User: My target is part of replication initiator protein A from Bacillota, and my binder is an antibody Fv.
Target: MNDTYNNSTNHNHSNHTNHQQTEFNNDALKFQVLEELPQQLQDYLNKFEIREIRIIKSVLLKGKKSFNNAHDTYYRLEDVEFEIVSVLKRFKAMLLQKNETIEAMQGYLMQSIKAELEEIHALNMRRQNMKQHNIFNQ
Starting design: VH: EVQLVQSGAEVKKPGSSVKVSCKASGYDFTLSYMHWVRQAPGQGLEWIGEINSNYGITKYNQKFKDRATLTVDKSTSTAYMELSSLRSEDTAVYYCARLLLIGKGGALDVWGQGTLVTVSS VL: DIQMTQSPSSVSASVGDRVTITCKASQSISNYLAWYQQKPGKSPKLLIYKASTLASGVPSRFSDSGSGTDFTLTISSLQPEDFATYFCQQHYSVRLTFGGGTKVEIK

In silico complex, binder last:
Amino acid sequence: MNDTYNNSTNHNHSNHTNHQQTEFNNDALKFQVLEELPQQLQDYLNKFEIREIRIIKSVLLKGKKSFNNAHDTYYRLEDVEFEIVSVLKRFKAMLLQKNETIEAMQGYLMQSIKAELEEIHALNMRRQNMKQHNIFNQ
Amino acid sequence: EVQLVQSGAEVKKPGSSVKVSCKASGYDFTLSYMHWVRQAPGQGLEWIGEINSNYGITKYNQKFKDRATLTVDKSTSTAYMELSSLRSEDTAVYYCARLLLIGKGGALDVWGQGTLVTVSS
Amino acid sequence: DIQMTQSPSSVSASVGDRVTITCKASQSISNYLAWYQQKPGKSPKLLIYKASTLASGVPSRFSDSGSGTDFTLTISSLQPEDFATYFCQQHYSVRLTFGGGTKVEIK
């Protein structure tokens, strides 16, 4: 039941109980959002707030889906989790340096993720082409 | 020529384990997943699990989670499926099949020849 | 898990016949459906992926229609080499599931 609407109440016991309930709900919600992501992403994103995690997750999944559709590929986040964590670390550093929010910089993150996927894919295509080239030239 | 070549047929007693190998050739093993699928005599296809050929990350059908172990050896481009605590109902042909990251829409485009595992007293 | 219901379980047909096989998913799988052909004693062979794309070397008499939950494999003019068992398979989820199979037999 919604007992959190008591803006005029100064009851310390009630405030303490609501704070613990809020922390428990946040931890449970954070686990639910993170559990489907690869472990490296879970470990890094656990330090973010839930609203930030939801935004980052949405951008990651949309960027991956858009990339896969454009290139006829089947990459999963776990195939690129180390590279994506590196992008997210650089993104966080940029947010702190420029005093920006994740909400304001979603487009920048989307572009950063897609650029990283392009680089990974280019390397994988070269590896695949080198194998085919060696077969023909041998 | 892309090939998946599996180890030979096995006859096992109940309670023992079996380890089936699947050697890949003709493509970049690390740009793929290896799937394992079995087929009991006269029956359909049953998915056992998958393994990322680069990182070794696995996912299993819940039915097999406690008994199946998938591994890869990148240096020999070989995938392995081990099934423990064998029962007579584990008698089946076991297939490896690849899933590419690039192209083929995530389908199982190349299959091994199959390995018959017979579990009998 | 996504259940795949395939029908019929068997079909008796003659060379030259049109054969249709249906596959129904328990939830939408978009176009992430594959079809496989399996002959006795052999491993499955990919025929169609992404619901409409023929695998390399597969004759044009094989086609698929549908999306979402309902899919149909059609063999427009059955040939002697087409007598086999056919399976559908969803690859929408990582946890792959297969239809029960359809055996196409000589009438």
How does the design sit?

Reply: Every structure and outcome here is computed by a prediction model, with nothing measured in a lab. Numbering is sequential along each chain; binder residues are marked heavy or light, and unmarked ones are the target's.

In CDR-H3, heavy Leu101 and heavy Gly103 form backbone hydrogen bonds with a target loop, at Tyr74 and Asp72, while heavy Ile102 reaches helical His121, Asn124 and Met125. Heavy Tyr33 and CDR-H2 meet a charged patch of Arg76, Glu78 and Asp79. Heavy Asp28, Thr30 and Leu31 gather around Arg127. Light Tyr32 rests against Tyr74, and light Lys50 pairs with Asp72.

User: Say we engineered heavy L31S into the binder. Gain, loss, or no real change in binding?

Reply: A large predicted loss. Heavy Leu31 lies against Asn124 and Arg127, and with serine the model cannot place the binder reliably. Serine is probably too small and polar to cover that stretch of helix. The starting design remains the current lead.

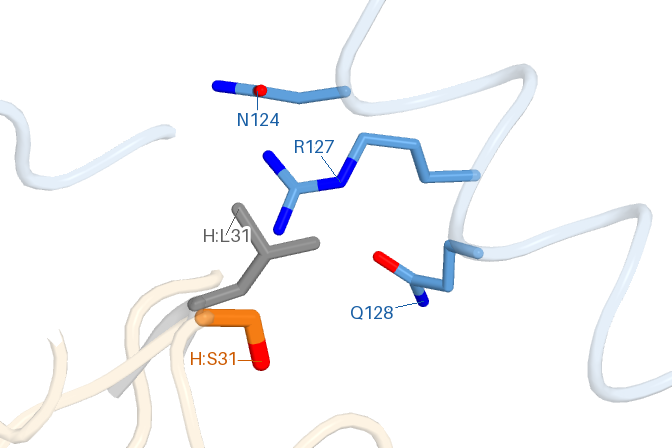
Heavy L31S is laid onto the earlier pose, with the old side chain gray, the new one orange, and target Asn124, Arg127 and Gln128 blue. Each close-up shows one of several predicted models, with close polar atoms joined by dashes; only those that persist from model to model count as bonds in the text.

User: How would you describe the impact of heavy D28A + heavy L101S + heavy I102V + light H91F?

Reply: Negligible, most likely, so none is kept. Heavy Ala28 trades the Arg127 salt bridge for a backbone hydrogen bond to Gln128. Heavy Ser101 keeps the Tyr74 backbone bond but leaves Asp79, heavy Val102 still meets His121 and Met125, and light Phe91 engages Tyr74. Gains and losses may cancel.

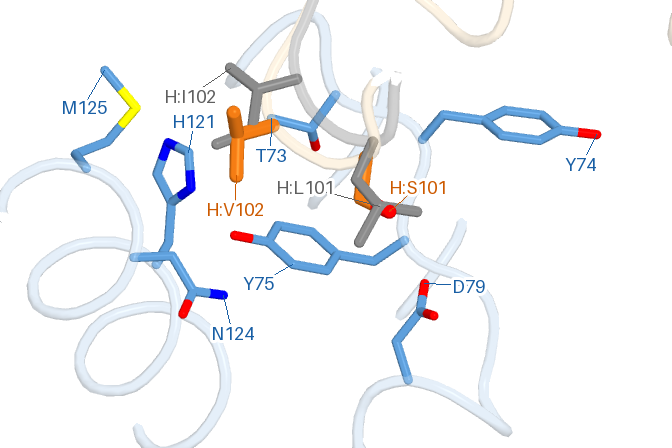
Heavy I102V and heavy L101S appear with target Tyr74, Tyr75, Asp79, His121 and Met125.

User: Assume heavy Y55R were introduced. Is binding predicted to drop?

Reply: No, it's predicted to rise. The CDR-H2 tyrosine leans on Asp79, whereas arginine forms a salt bridge with Glu81, hydrogen-bonds to the Glu78 backbone and lies against Glu81 and Phe82. A long, positive side chain seems to suit this acidic helix. This variant becomes the current lead.

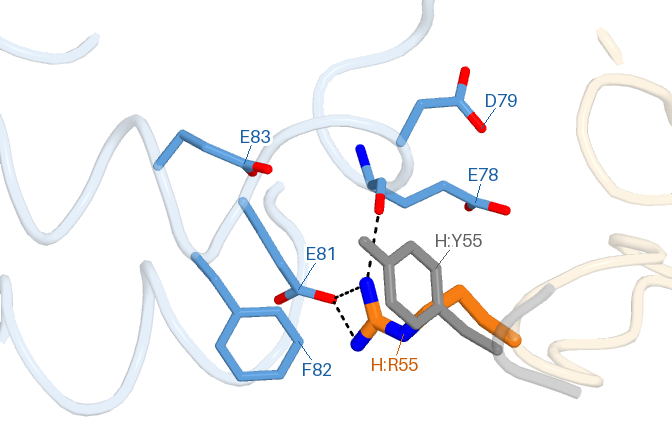
Heavy Y55R is shown with target Glu78, Asp79, Glu81 and Phe82.

User: Is binding enhanced by heavy Y33R + heavy L101F + heavy I102L + light V94P?

Reply: No, it's predicted to be greatly diminished, and the binder sits differently. Heavy Arg33 replaces tyrosine's contacts across the charged patch with a bond to the Asp79 backbone. Heavy Phe101 leaves the target loop for Gln128, heavy Leu102 moves to Tyr75 and Asp79, and light Pro94 touches Glu78 as well as Arg76. No single edit can be blamed, and all are dropped.

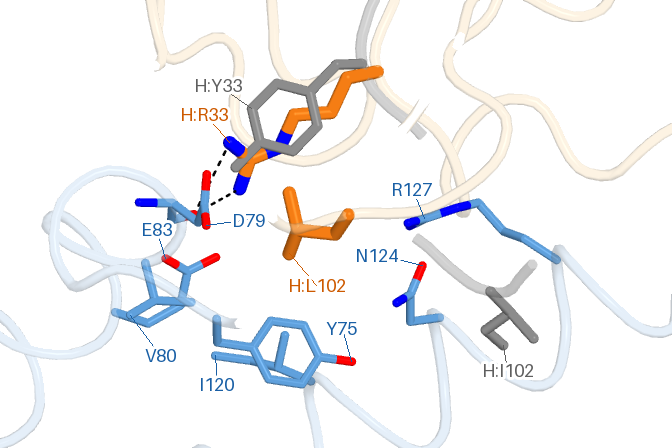
Heavy I102L and heavy Y33R appear with target Tyr75, Asp79 and Asn124, with the old binder laid onto the new pose.

User: Say we made heavy N52G. Gain, loss, or no real change?

Reply: No real change is predicted. In CDR-H2, heavy Asn52 hydrogen-bonds to Glu78 and Asp79, while glycine makes no lasting contact. Those bonds appear dispensable, though the current lead keeps asparagine.

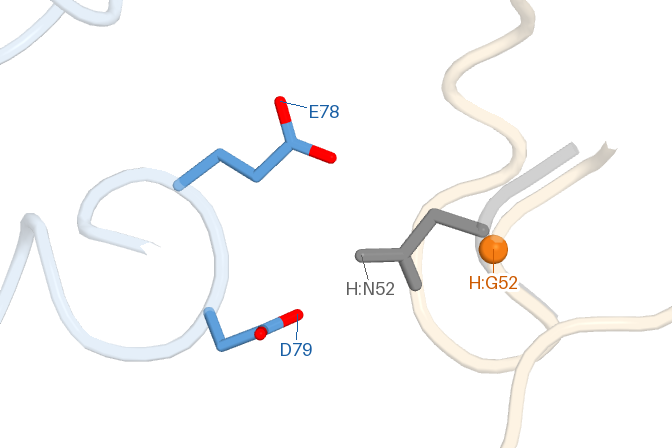
Heavy N52G is shown with target Glu78 and Asp79.

User: What impact would heavy G103K have on binding?

Reply: Little is expected, and it isn't adopted. Lysine only grazes Asp72, but neighbouring heavy Lys104 takes over the backbone bond to it, which may compensate. The added charge finds no salt bridge.

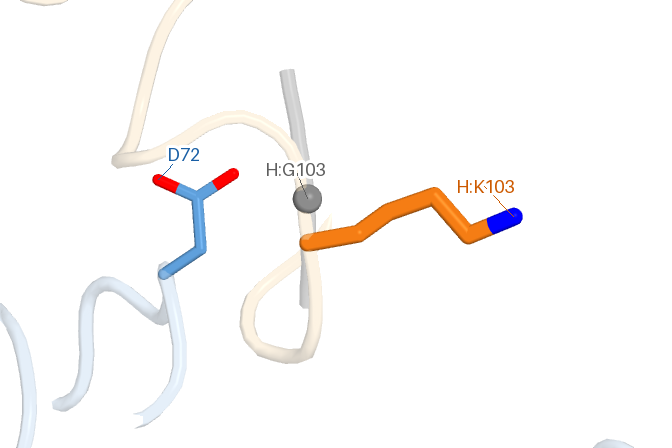
Heavy G103K is shown beside target Asp72.

User: Assume heavy G106A were introduced. Does predicted binding drop?

Reply: Yes, it's predicted to drop, so glycine stays. Alanine turns a glancing contact with Tyr74 into closer packing, while heavy Tyr33 stops packing against Glu78. The contacts don't readily explain the drop; CDR-H3 may need glycine's backbone freedom here.

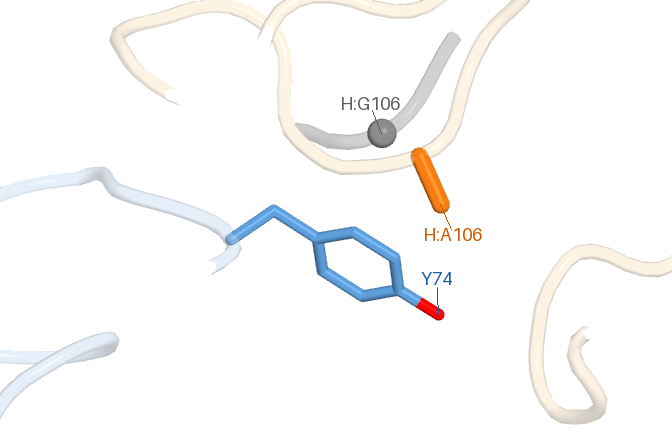
Heavy G106A is shown beside target Tyr74.

User: Is binding enhanced by heavy D28Y + heavy E50D + heavy K59Y + light V94W?

Reply: No, modelled binding is sharply diminished. Heavy Tyr28 and heavy Tyr59 still touch Arg127 and Glu78, respectively, but cannot form the old salt bridges. Heavy Asp50 keeps its bridge to Arg76, which light Trp94 hardly reaches. Heavy Thr30 and Leu31 also lose Arg127, and heavy Tyr33 loses its Glu78 hydrogen bond. The damage may be cumulative, and the current lead stands.

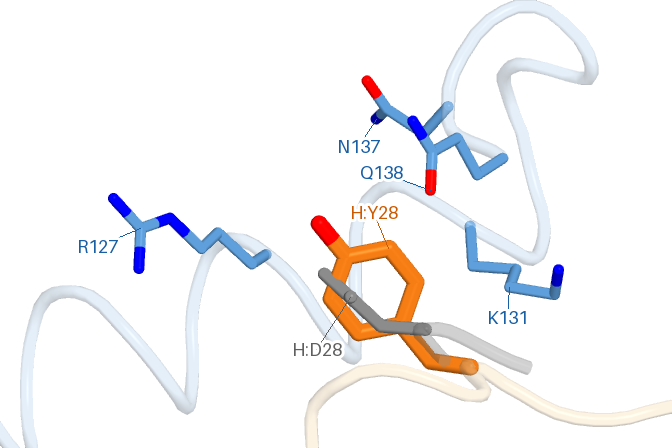
Heavy D28Y is shown with target Arg127 and Lys131.

User: Say we put in heavy G103H. Gain, loss, or no real change?

Reply: No real change in the prediction. Histidine brushes Asp72 and Thr73, and the Asp72 backbone bond again passes to heavy Lys104. The position seems to tolerate larger side chains without benefiting, and glycine is retained.

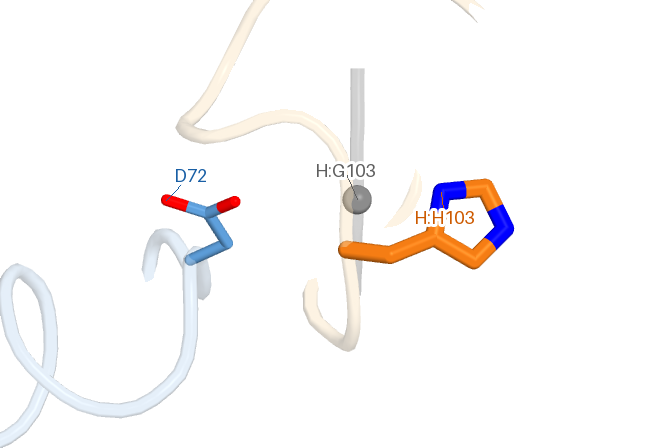
Heavy G103H is shown beside target Asp72.

User: How would you describe the impact of heavy Y33F?

Reply: Strongly negative, by the prediction. In CDR-H1, heavy Tyr33 lies across Arg76, Glu78 and Asp79 and hydrogen-bonds to both acidic residues. Phenylalanine keeps only the Arg76 contact. Since the edit removes just a hydroxyl, that group probably anchors the ring on this patch. Tyrosine stays.

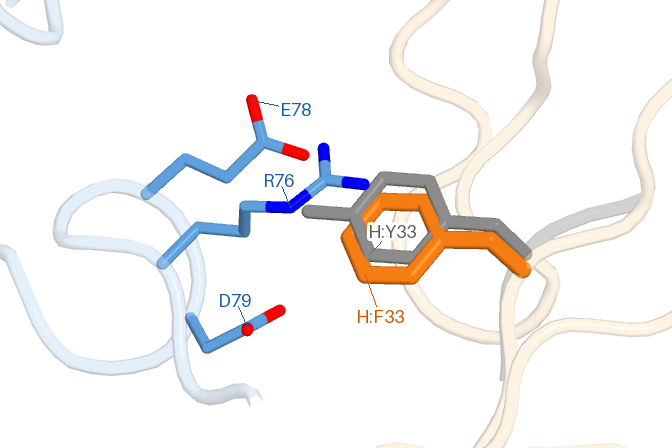
Heavy Y33F is shown with target Arg76, Glu78 and Asp79.

User: Assume heavy D28T + heavy K104P + heavy G105S + light Y92K were introduced. Is binding predicted to drop?

Reply: No, it's predicted to rise, and all four join the current lead. Heavy Pro104 makes a backbone hydrogen bond to Tyr74, where lysine only skimmed Asp72, and light Lys50 gains packing against Tyr74. Heavy Thr28 gives up the Arg127 salt bridge, heavy Ser105 remains peripheral, and light Lys92 has no stable contact. Proline may stiffen CDR-H3 in a useful shape, but this round doesn't isolate it.

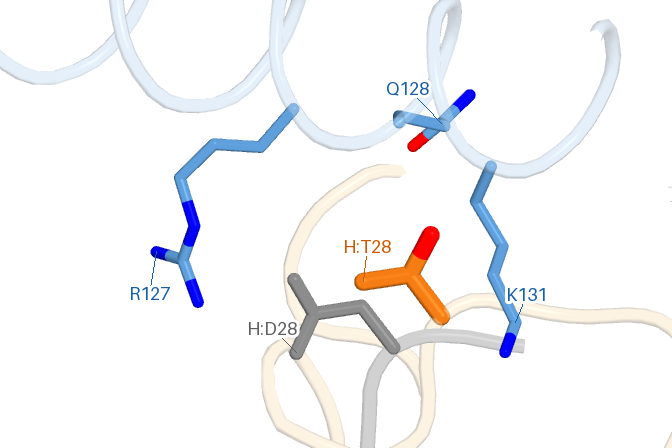
Heavy D28T is shown with target Arg127, Gln128 and Lys131.

User: Is binding enhanced by heavy Y33K + heavy E50D + heavy R55E + heavy I102V?

Reply: No, it's predicted to be far weaker, and the set is discarded. No reliable pose emerges, so the new contacts are unknown. Plausibly, losing the heavy Tyr33 bond to Asp79 and putting a negative charge near Glu81 both hurt, but their effects can't be separated from the shortening at heavy 50 and 102.

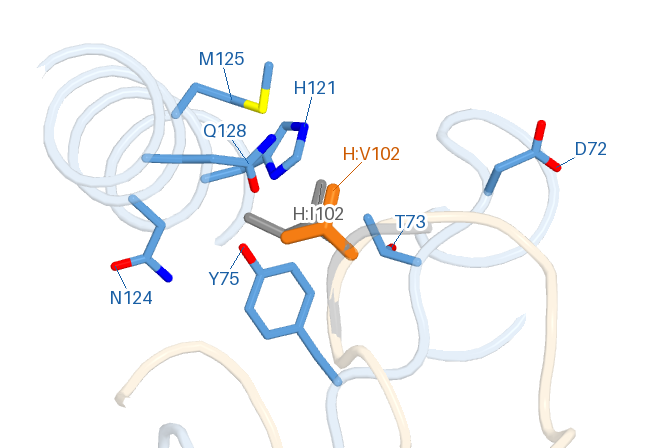
Heavy I102V is laid onto the earlier pose, with target Thr73, His121, Asn124 and Met125.

User: Say we engineered heavy I102L alone. Gain, loss, or no real change?

Reply: A predicted loss, so isoleucine stays. Leucine still covers His121, Asn124 and Met125, but exchanges Thr73 for Gln128. Nearby, heavy Gly103 and heavy Pro104 lose their backbone bonds to Asp72 and Tyr74. Moving the side chain's branch point seems to disturb how CDR-H3 meets the target loop.

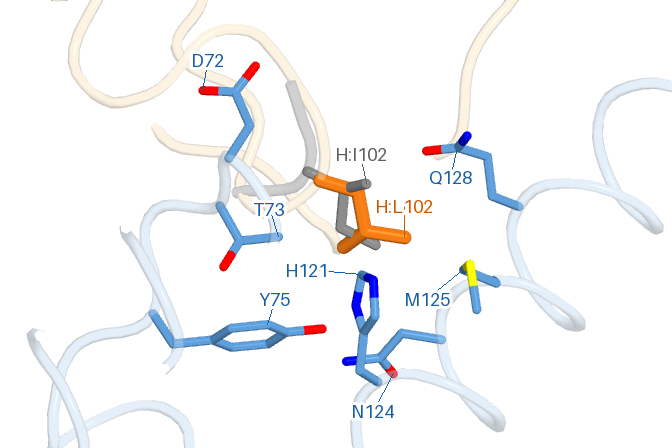
Heavy I102L is shown with target Thr73, His121, Asn124, Met125 and Gln128.

User: How would you describe the impact of heavy L100W + heavy S105F + light N31D?

Reply: Positive, most likely, and the current lead takes all three. Heavy Leu100 and Ser105 only graze Tyr74. Now heavy Trp100 rests on Gln128, and heavy Phe105 covers Asn68, Asn69 and Asp72, bonding backbone to backbone with the last. Light Asp31 comes just within reach of Asn69, and heavy Thr28 gains hydrogen bonds to Gln128. The aromatic rings probably broaden the interface, though no edit is tested alone.

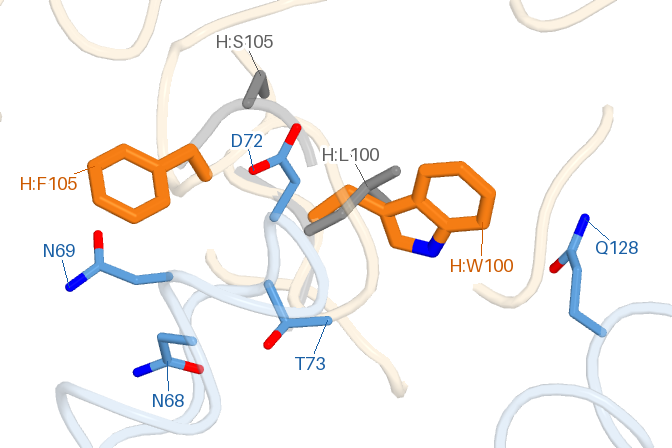
Heavy S105F and heavy L100W appear with target Asn68, Asn69, Asp72 and Gln128, with the old binder laid onto the new pose.

User: Assume heavy G26V + heavy T28H + heavy K59H + heavy L101S were introduced. Is binding predicted to drop?

Reply: Yes, predicted to drop, so none carries forward. Heavy Val26 loses glycine's faint contacts, heavy His28 keeps a hydrogen bond to Gln128 but not the backbone one, and heavy His59 gives up the Glu78 salt bridge. Heavy Ser101 hydrogen-bonds to Asp79 instead of packing against it. Heavy Thr30 and Leu31 also let go of Arg127. The Glu78 and Arg127 losses may matter, but the cause is unresolved.

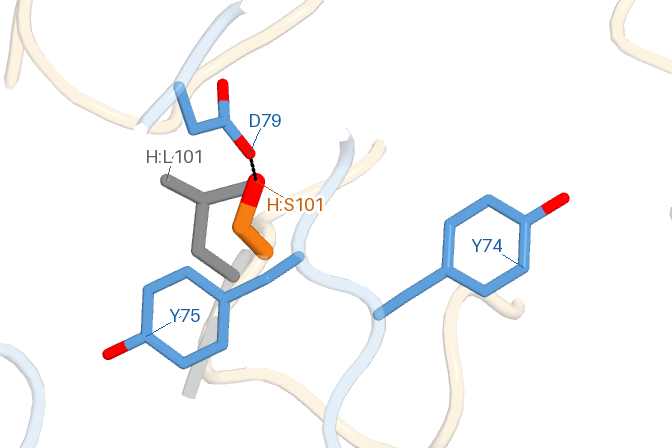
Heavy L101S is shown with target Tyr74, Tyr75 and Asp79.

User: Is binding enhanced by the heavy I102R variant?

Reply: No, predicted binding is greatly diminished, and isoleucine is kept. Arginine still touches His121 and Met125 but loses Gln128, and heavy Leu31 comes off Arg127. These modest changes don't fully explain so large a fall. Placing a charge where a compact hydrophobic group fits may be costly.

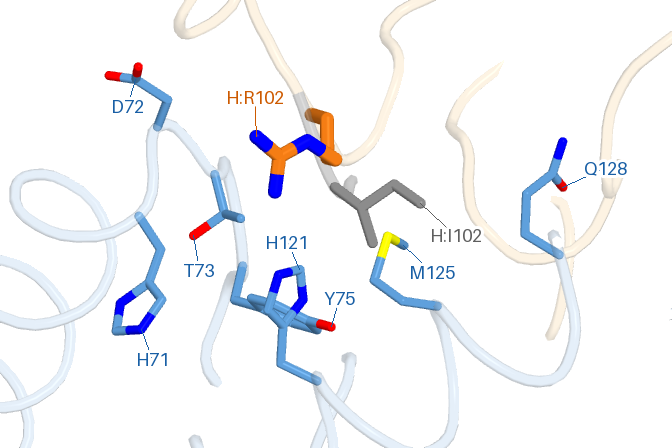
Heavy I102R is shown with target His121, Met125 and Gln128.

User: Which design comes out best overall?

Reply: The one carrying heavy D28T + Y55R + L100W + K104P + G105F and light N31D + Y92K. It is predicted to bind far better than the start, with a confidently modelled interface.
Final design: VH: EVQLVQSGAEVKKPGSSVKVSCKASGYTFTLSYMHWVRQAPGQGLEWIGEINSNRGITKYNQKFKDRATLTVDKSTSTAYMELSSLRSEDTAVYYCARLWLIGPFGALDVWGQGTLVTVSS VL: DIQMTQSPSSVSASVGDRVTITCKASQSISDYLAWYQQKPGKSPKLLIYKASTLASGVPSRFSDSGSGTDFTLTISSLQPEDFATYFCQQHKSVRLTFGGGTKVEIK

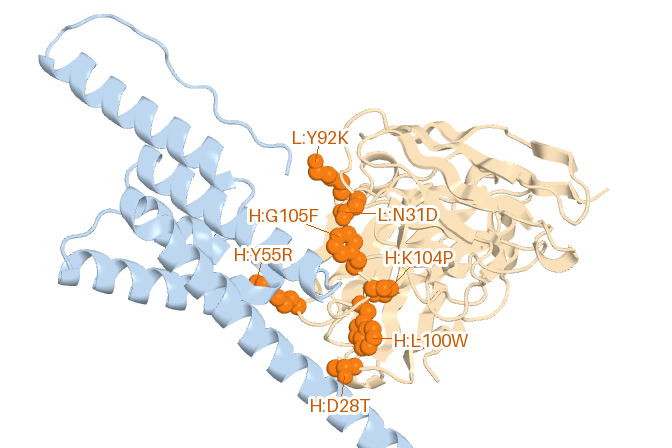
The whole final complex shows the target in pale blue and the binder in pale orange, with side chains that differ from the start as orange spheres.

User: What does this target want from a binder?

Reply: On the charged patch, the predictions favor tyrosine at heavy 33, hydrogen-bonding to Glu78 and Asp79, and arginine at heavy 55, pairing with Glu81. Heavy Glu50 and Lys59 supply salt bridges to Arg76 and Glu78, though neither is tested alone.

Along the helix from His121 to Gln128, they favor hydrophobic side chains: leucine at heavy 31 and isoleucine at heavy 102. The target loop is held by backbone bonds from heavy 101 and 105, helped by light Tyr32, Tyr49, Lys50 and His91. Heavy Trp100, Pro104 and Phe105 are favored as members of combined edits, while heavy 52 and 103 tolerate the substitutions tried.

The predictions argue against serine at heavy 31, removing the hydroxyl at heavy 33, leucine or arginine at heavy 102, and alanine in place of heavy Gly106.